The target is a Rieske domain-containing protein from Actinomycetota, and the sequence used here may be just one domain of it. Its binding site combines strands bearing two tryptophans with the loops around them.

Target sequence: MTKWTATFRLGELDSPRRFDAGGPAVLVSLIDGVPYAVEDSCLHRGASLASGVCRGGIITCPSHWWRYDLRDGALQGSPGQHLATFACRIVGDVVEVDLPEPVVAPSLREQLLAHARSGRSPDA

Starting binder, a 64-residue miniprotein: DYYEPMSQLKKFGEYAKTNPKARKLYKKLRRLAKRLRRKGLFSGKASDKIMDSMSRWSLKNLPQ

Backbone model:
């Protein structure tokens, strides 16, 4: 499932910023007043794009220089490859991004406790 | 945070130490960057061309 998630205020987006709150990490940007969000994982080897040089809406991955248009995620020079993109909207002065809810796997301790609870039925 | 294009060109230079195709391109780009800086002509467009050149090289030569 997805939900609209508050990320950054407009004034915080003078450059693209990584948002990571337990779901997929995304790179949020504001280009000519329009918000955009792409997955923050380079298709090459998964590096974060957040520290890359960004100009004219094009960000260059700092590891091996693959370049992406942040407006649509398109890998420059490789037709048909792109980063995942996410819907954005502005609410007040905050950019909201429509993100999948994080899936929280229980720890081993939590799994063992849940198993113990299922063996202690309240009806029993 | 912002990183200058010259730091990325330096990183490319490290690859160039062991790769003749990268070395040829690195020397060309380094000379271009130095000339433009000396003349006060180093601009965002010049930076874009340098970064695009390294990117095209990487797409062709650095496998996933």
């Amino acid at each position: 499932m997805t939900k609209w998630t508050a990320t950054f205020r407009l004034g915080e987006l003078d450059s693209p910023r990584r948002f990571d709150a337990g779901g997929p990490a995304v790179l949020v940007s504001l280009i000519d007043g329009v918000p955009y969000a792409v997955e923050d994982s380079c298709l090459h080897r998964g590096a974060s794009l957040a520290s890359g040089v960004c100009r004219g809406g094009i960000i260059t991955c700092p590891s091996h220089w693959w370049r992406y248009d942040l407006r649509d995620g398109a890998l420059q020079g490789s037709p048909g490859q792109h980063l995942a993109t996410f819907a954005c909207r502005i609410v007040g002065d905050v950019v909201e991004v429509d993100l999948p809810e994080p899936v929280v796997a229980p720890s081993l301790r939590e799994q063992l406790l849940a198993h113990a609870r299922s063996g202690r039925s309240p009806d029993a | 945070d912002y990183y200058e294009p010259m730091s990325q060109l330096k990183k490319f230079g490290e690859y160039a130490k062991t790769n003749p195709k990268a070395r040829k391109l690195y020397k060309k780009l380094r000379r271009l960057a130095k000339r433009l800086r000396r003349k006060g002509l180093f601009s965002g467009k010049a930076s874009d061309k340098i970064m695009d050149s390294m990117s095209r090289w990487s797409l062709k030569n650095l496998p996933q």

The structures are computed, and the effect of each mutation is inferred from the predicted interface rather than measured.

On the target, Thr60, Trp65, Trp66 and Arg67 lie in strands, while Leu43, His44, Arg45, Val53, Arg55, Pro62, His64, Leu75 and Gly77 lie in loops. The binder's first helix meets target Pro62 and Trp65. Its third helix runs from target Arg55 across the tryptophans, and its C-terminal tail reaches the loop around target His44. Each candidate is made from the running best, initially the starting design, and compared with it. Mutations always refer to the binder.

Could K11R with K45R cost the binder some of its grip on the target? No, the predicted grip stays as before, and the starting design remains the running best. In the first helix, Arg11 makes the same hydrogen bond to the backbone of target Pro62 as the lysine. In the third, position 45 only grazes target Arg55 with either residue. Both swaps preserve a long, positive side chain.

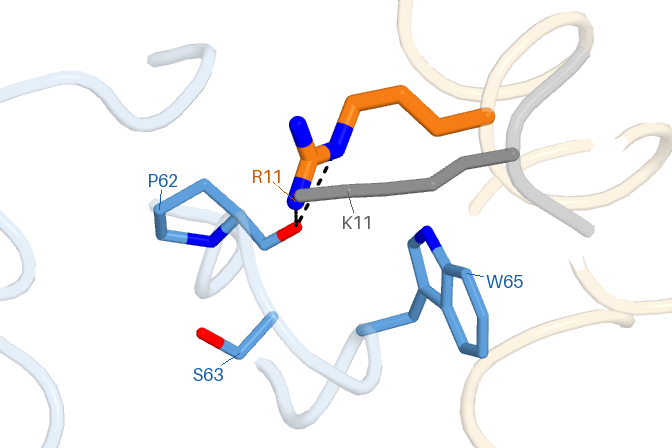
K11R beside target Pro62, Ser63 and Trp65, with the old side chain in gray, the new one in orange and target residues in blue. Throughout, dashed lines are the polar contacts of just the one model drawn; the text counts only contacts that most of the models share.

Is the candidate with Y15I and S58M predicted to bind more strongly? No, it appears to bind far more weakly. Binder Tyr15 rests against target Trp65, while Ser58, in the third helix, hydrogen-bonds to target Trp66 and the His64 backbone. The candidate cannot be placed reliably on the target. Losing an aromatic contact or replacing a small hydrogen-bonding residue with methionine could each be responsible.

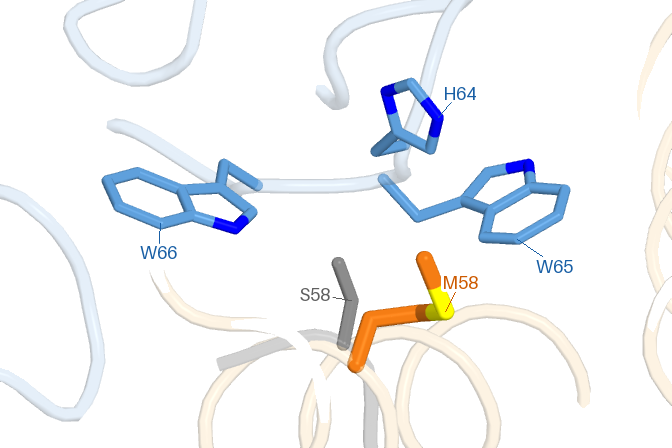
S58M with target His64, Trp65 and Trp66.

Are E4I and S53A tolerated without loss of affinity? Yes, and predicted affinity even improves, so both enter the running best. In the first helix, Glu4 brushes target Val53, whereas Ile4 has no lasting contact. Binder position 53, in the third helix, has none before or after. Alanine generally suits helices better than serine, but the contacts do not explain the gain.

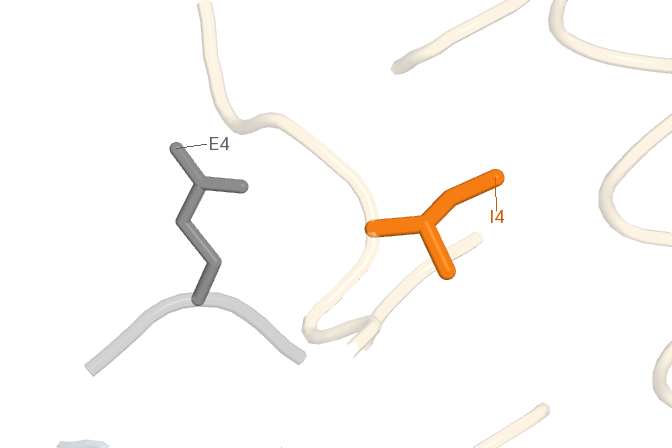
E4I, with the old binder laid onto the new pose and no target residue near enough to draw.

Might Q64H loosen the binder's hold? No, the modelled hold is about the same, and the mutation is not kept. At the tip of the tail, Gln64 lies against target His44 and Trp66. Histidine, also polar, retains those contacts and adds a hydrogen bond to the backbone of target Leu43, without evident benefit.

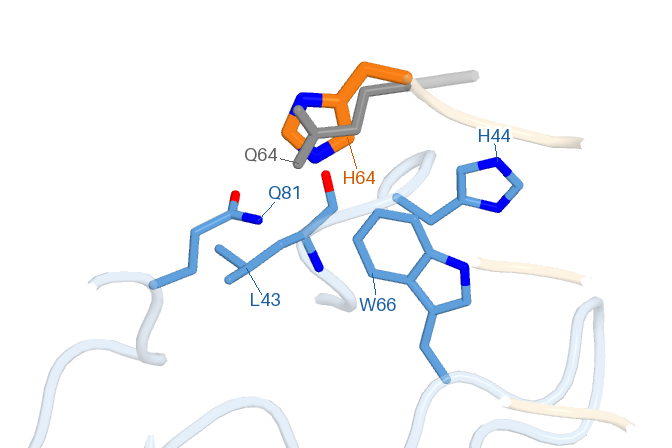
Q64H among target Leu43, His44, Trp66 and Gln81.

Are Q8M and D48R together expected to strengthen binding? No, predicted binding is far weaker, and no dependable bound arrangement emerges. In the running best, first-helix Gln8 hydrogen-bonds to target Trp65, and third-helix Asp48 forms a salt bridge with target Arg55. Methionine is a poor hydrogen-bond partner, and arginine would set like charges side by side, so either mutation might do the damage.

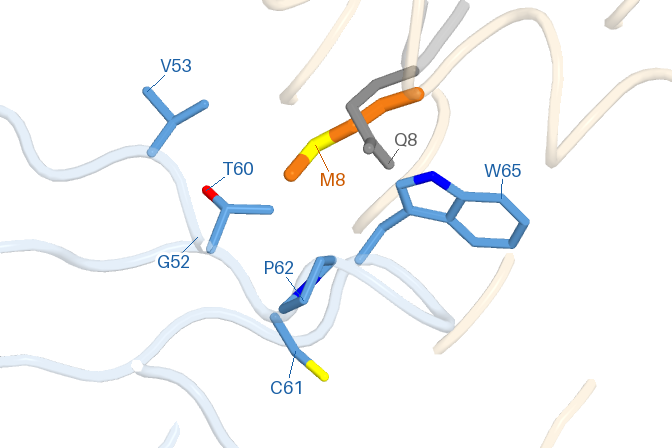
Q8M near target Val53, Thr60, Pro62 and Trp65.

Can the binder take Q8M with F12W and keep its affinity? No, predicted affinity falls sharply. Binder Met8 contacts target Val53, Thr60 and Trp65 but lacks glutamine's hydrogen bond, while Trp12 leans on target Trp65 as Phe12 does. Binder Pro5 now touches target Val53, and binder Lys11 loses its bond to the target backbone. New nonpolar contacts seem a poor substitute for the first helix's hydrogen bonds, though neither mutation is tested alone.

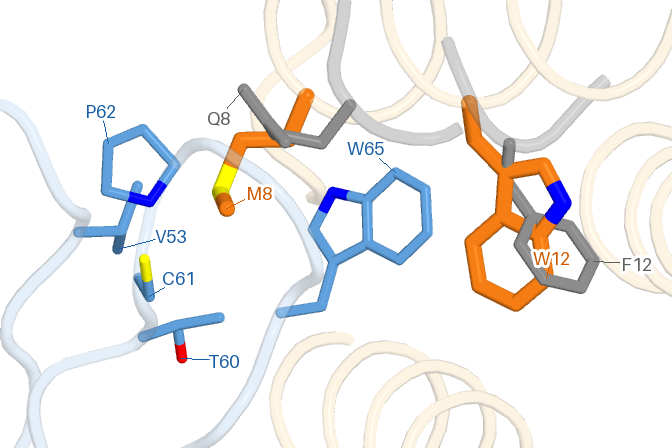
Q8M and F12W with target Val53, Thr60, Cys61, Pro62 and Trp65.

Could Q64E cost the binder some grip? Yes, the computed grip loosens greatly. Where Gln64 nestles against target His44 and Trp66, glutamate only skims His44. A new salt bridge between binder Asp52 and target Arg67 does not compensate. Because glutamine and glutamate are nearly the same shape, the negative charge is the likely problem.

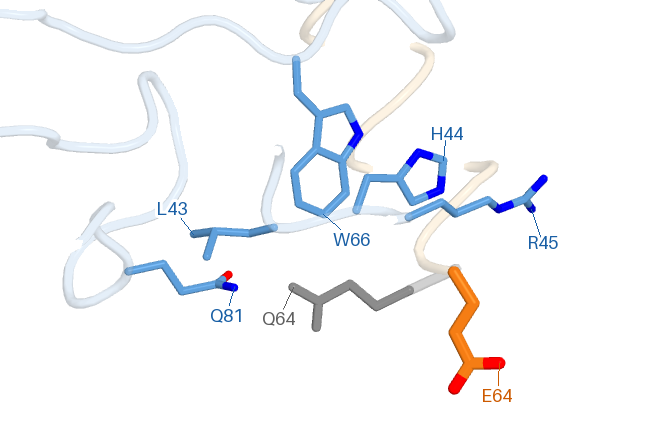
Q64E with target Leu43, His44, Arg45, Trp66 and Gln81.

Is the candidate carrying S55P and L59M predicted to bind more tightly? No, it appears to bind much more weakly, and its position on the target is uncertain. Binder Ser55 normally hydrogen-bonds to the backbone of target Trp65 and touches Arg67, while binder Leu59 covers target Trp66, Leu75 and Gly77. Proline removes the hydroxyl and tends to break helices, making it a plausible culprit, but this pair cannot establish that.

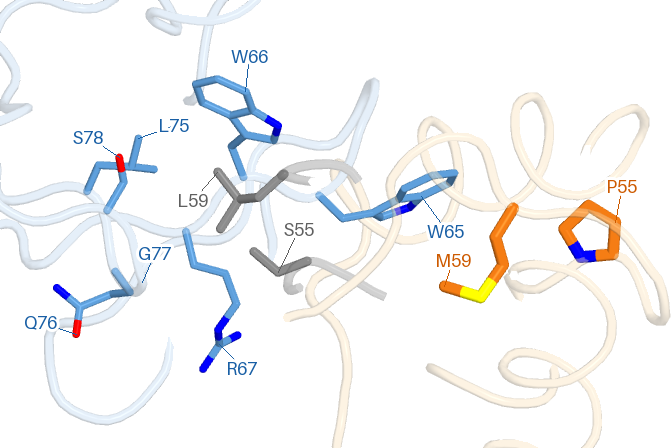
S55P and L59M, laid onto the earlier design's pose, near target Trp65, Trp66, Arg67, Leu75 and Gly77.

Is L59Y tolerated without loss of affinity? No, some predicted affinity is lost. Tyrosine keeps leucine's contacts with target Trp66, Leu75 and Gly77, and also reaches Gln76 and hydrogen-bonds to its backbone. Binder Asp52 gains a salt bridge to target Arg67 as well. These additions do not account for the decline; perhaps the rigid ring fits less comfortably than leucine.

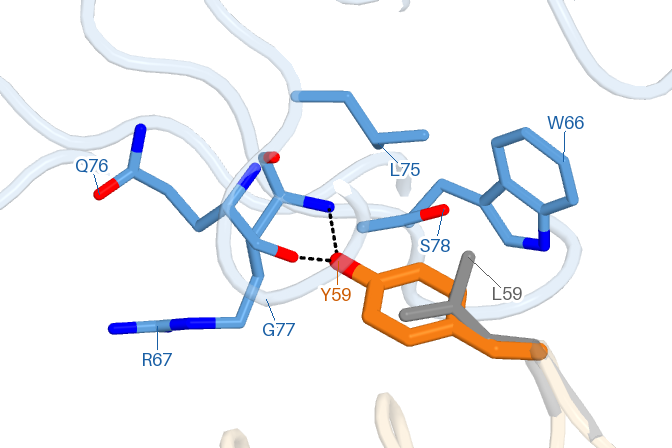
L59Y beside target Trp66, Arg67, Leu75, Gln76 and Gly77.

Might D52A with L59A weaken the binder's hold? Yes, the predicted hold is far weaker, with no trustworthy placement on the target. In the third helix, Asp52 makes only glancing contact with target Arg67, whereas Leu59 sits against target Trp66, Leu75 and Gly77. Alanine probably leaves that patch uncovered, although a contribution from D52A cannot be excluded.

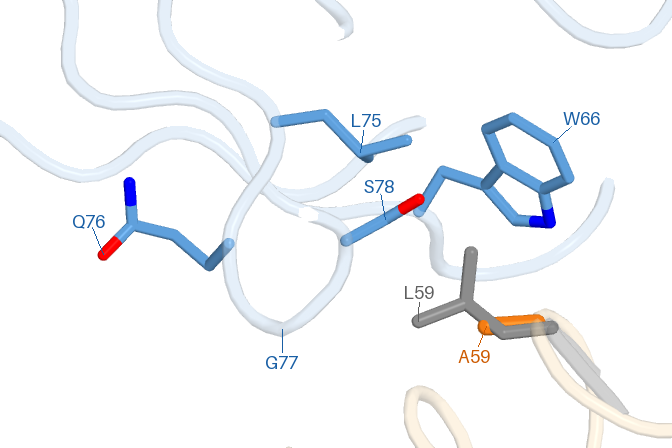
L59A with target Trp66 and Leu75 through Ser78.

Are K11Q and P63Y predicted to improve binding? No, the candidate appears to bind far more weakly. Binder Gln11 loses lysine's hydrogen bond and scarcely reaches target Pro62 and Trp65. In the tail, the Pro63 backbone hydrogen-bonds to target His44 and Arg45. Tyr63 instead lies on target Trp66, which binder Gln64 no longer contacts. Both regions are disturbed, so the blame cannot be divided.

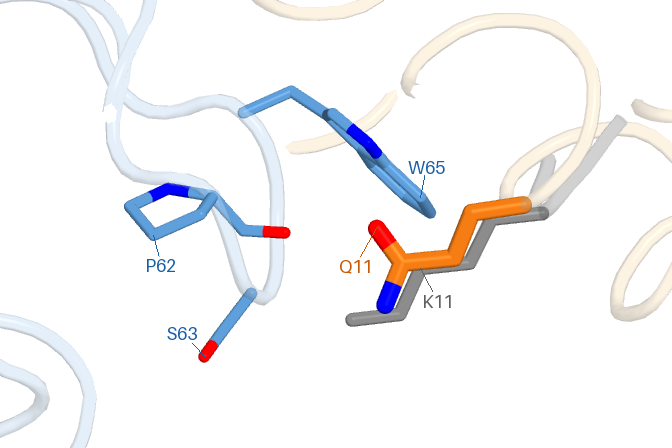
K11Q beside target Pro62, Ser63 and Trp65.

Is L59M alone tolerated without loss of affinity? Yes, predicted affinity is essentially unchanged, and the running best keeps leucine. Methionine, flexible and nonpolar, covers the same target residues, Trp66, Leu75 and Gly77, and the backbone of binder Gly44 gains a hydrogen bond to target Arg55. This points to S55P as the harmful member of the earlier pair.

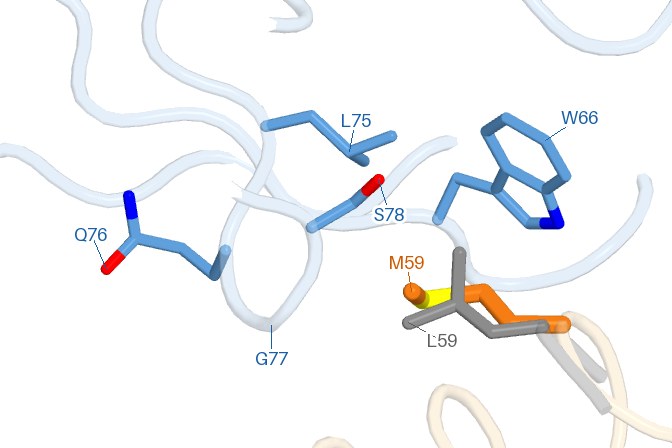
L59M with target Trp66 and Leu75 through Ser78.

Could L32K cost the binder some of its grip? No, the predicted grip tightens, and Lys32 joins the running best. This position lies in the second helix, and neither residue makes sustained contact with the target. Lysine may suit a solvent-facing surface better than leucine, but the interface itself offers no explanation.

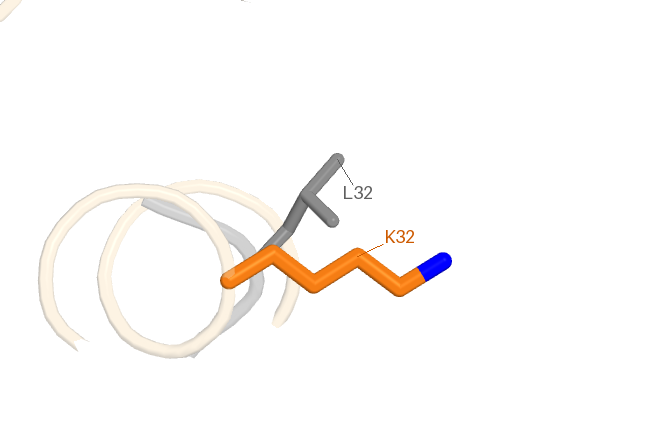
L32K, with no target residue close enough to be shown.

Is the candidate with P5I and M51L predicted to bind more strongly? Yes, it appears to, and it becomes the running best. In the third helix, Leu51 contacts target Val53, Thr60 and Arg67, just as methionine does. Binder position 5 has no persistent contact either way. Removing proline might steady the first helix, or the less flexible leucine might fit better; the two effects are not separated.

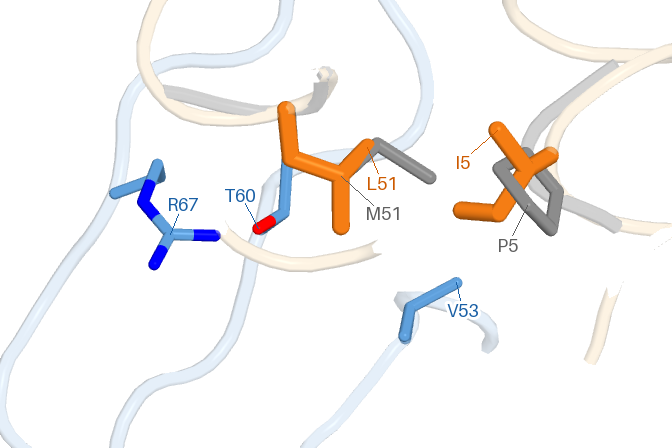
M51L and P5I with target Val53, Thr60 and Arg67.

Can the binder accept Q64M without losing affinity? Yes, computed affinity is about the same, and glutamine stays. In the current running best, Gln64 touches target Leu43, His44 and Trp66 and hydrogen-bonds to the Leu43 backbone. Methionine retains only the packing against Leu43 and Trp66, which suggests that the hydrogen bond is dispensable for a neutral side chain that fills this space.

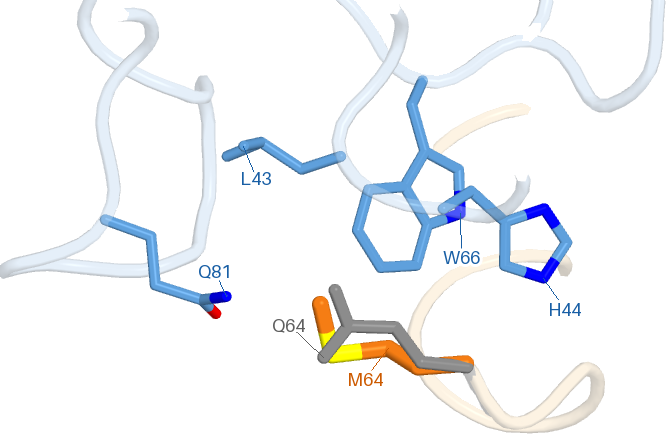
Q64M among target Leu43, His44, Trp66 and Gln81.

Might S55W loosen the binder's grip? Yes, the modelled grip loosens greatly. Tryptophan spreads over target Trp65, Trp66, Arg67, Gln76 and Gly77 but gives up serine's hydrogen bond to the Trp65 backbone. Binder Tyr15 gains contact with target His64, while binder Leu51 parts from target Arg67. A small hydrogen-bonding residue probably lets the helix sit close to the strand in a way that a bulky ring cannot.

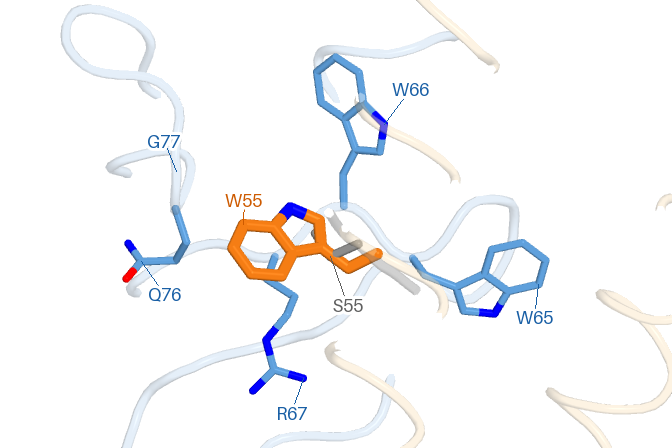
S55W against target Trp65, Trp66, Arg67, Gln76 and Gly77.

Are D48F and M54Y expected to make binding stronger? No, predicted binding is far weaker. Binder Phe48 trades the salt bridge with target Arg55 for contact with Arg67, while binder Tyr54 stays on target Trp65, like the methionine. Binder Asp52 pairs with target Arg67, but binder Leu51 loses that neighbor and Lys11 loses its bond to target Pro62. The missing Asp48 salt bridge is a likely cause, though the larger ring at 54 may contribute.

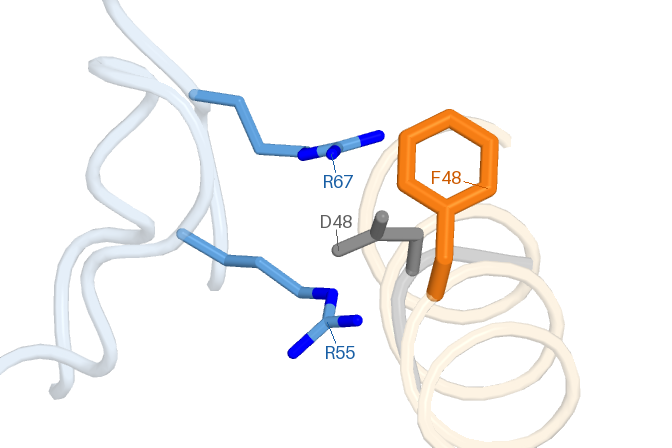
D48F with target Arg55 and Arg67.

Is L51F tolerated without loss of affinity? Yes, predicted affinity is comparable, and leucine is retained. Phenylalanine keeps the contacts with target Val53, Thr60 and Arg67 and extends to Trp65. This spot seems to accept several nonpolar shapes without rewarding extra size.

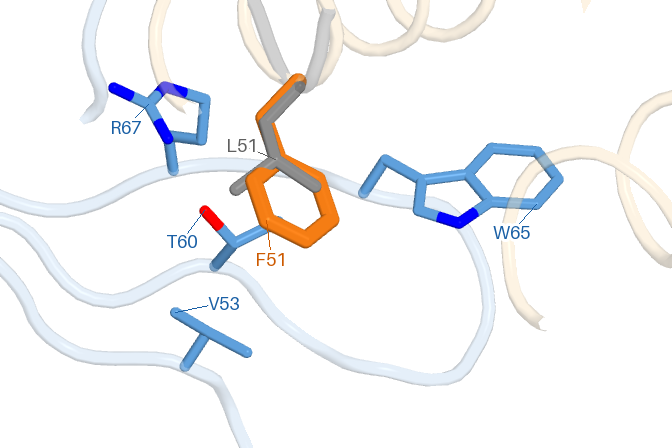
L51F with target Val53, Thr60, Trp65 and Arg67.

Could L62Y cost the binder some of its hold? Yes, the predicted hold weakens. In the tail, Tyr62 keeps the backbone hydrogen bond to target His44 but loses leucine's contact with target His64, which binder Tyr15 now touches. Target His44 also loses its hydrogen bond with binder Pro63 and its contact with binder Gln64. The larger ring seems to unsettle the tail.

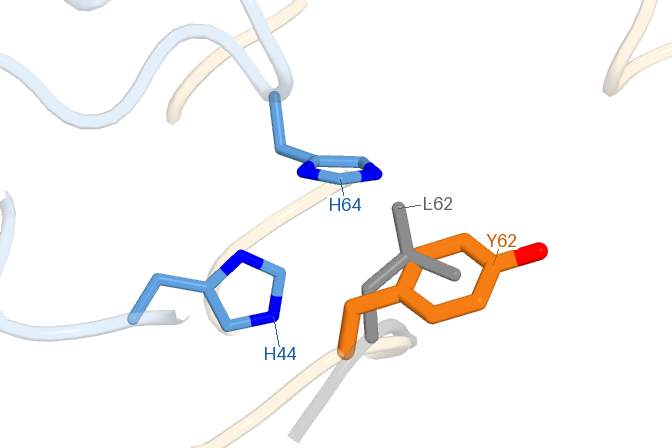
L62Y beside target His44 and His64.

The best design overall carries E4I, P5I, L32K, M51L and S53A. It is predicted to bind far better than the start, and its interface is modelled with confidence.

Final sequence: DYYIIMSQLKKFGEYAKTNPKARKLYKKLRRKAKRLRRKGLFSGKASDKILDAMSRWSLKNLPQ

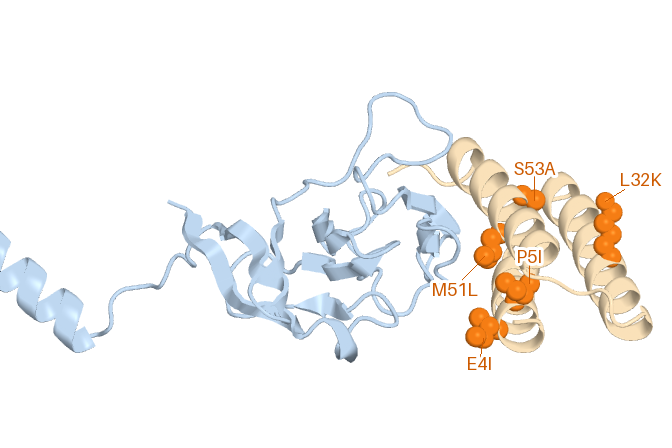
The final complex, with the target in pale blue, the binder in pale orange and the side chains that differ from the start as orange spheres.

The predictions favor a binder that surrounds target Trp65 and Trp66 with nonpolar side chains and well-placed hydrogen bonds. Binder Phe12, Tyr15 and Met54 lie against target Trp65. Position 51 accepts methionine, leucine or phenylalanine over target Val53 and Thr60, and position 59 does best with leucine or methionine over target Trp66 and Leu75. The favored polar residues are a small serine at 55 and 58, Gln8 facing target Trp65, lysine or arginine at 11 for the target Pro62 backbone, and Asp48 opposite target Arg55. Of these polar positions, only 55 is tested alone.

In the tail, the predictions favor Leu62 and Pro63, whose backbones engage the loop around target His44, followed by glutamine, histidine or methionine at 64. They disfavor glutamate at 64, tyrosine at 59 or 62, and tryptophan or probably proline at 55. Candidates that give up the polar anchors fare poorly even when they add contacts elsewhere. The predicted gains come with those anchors intact, a nonpolar residue kept at 51, and changes at helical positions that have little or no contact with the target.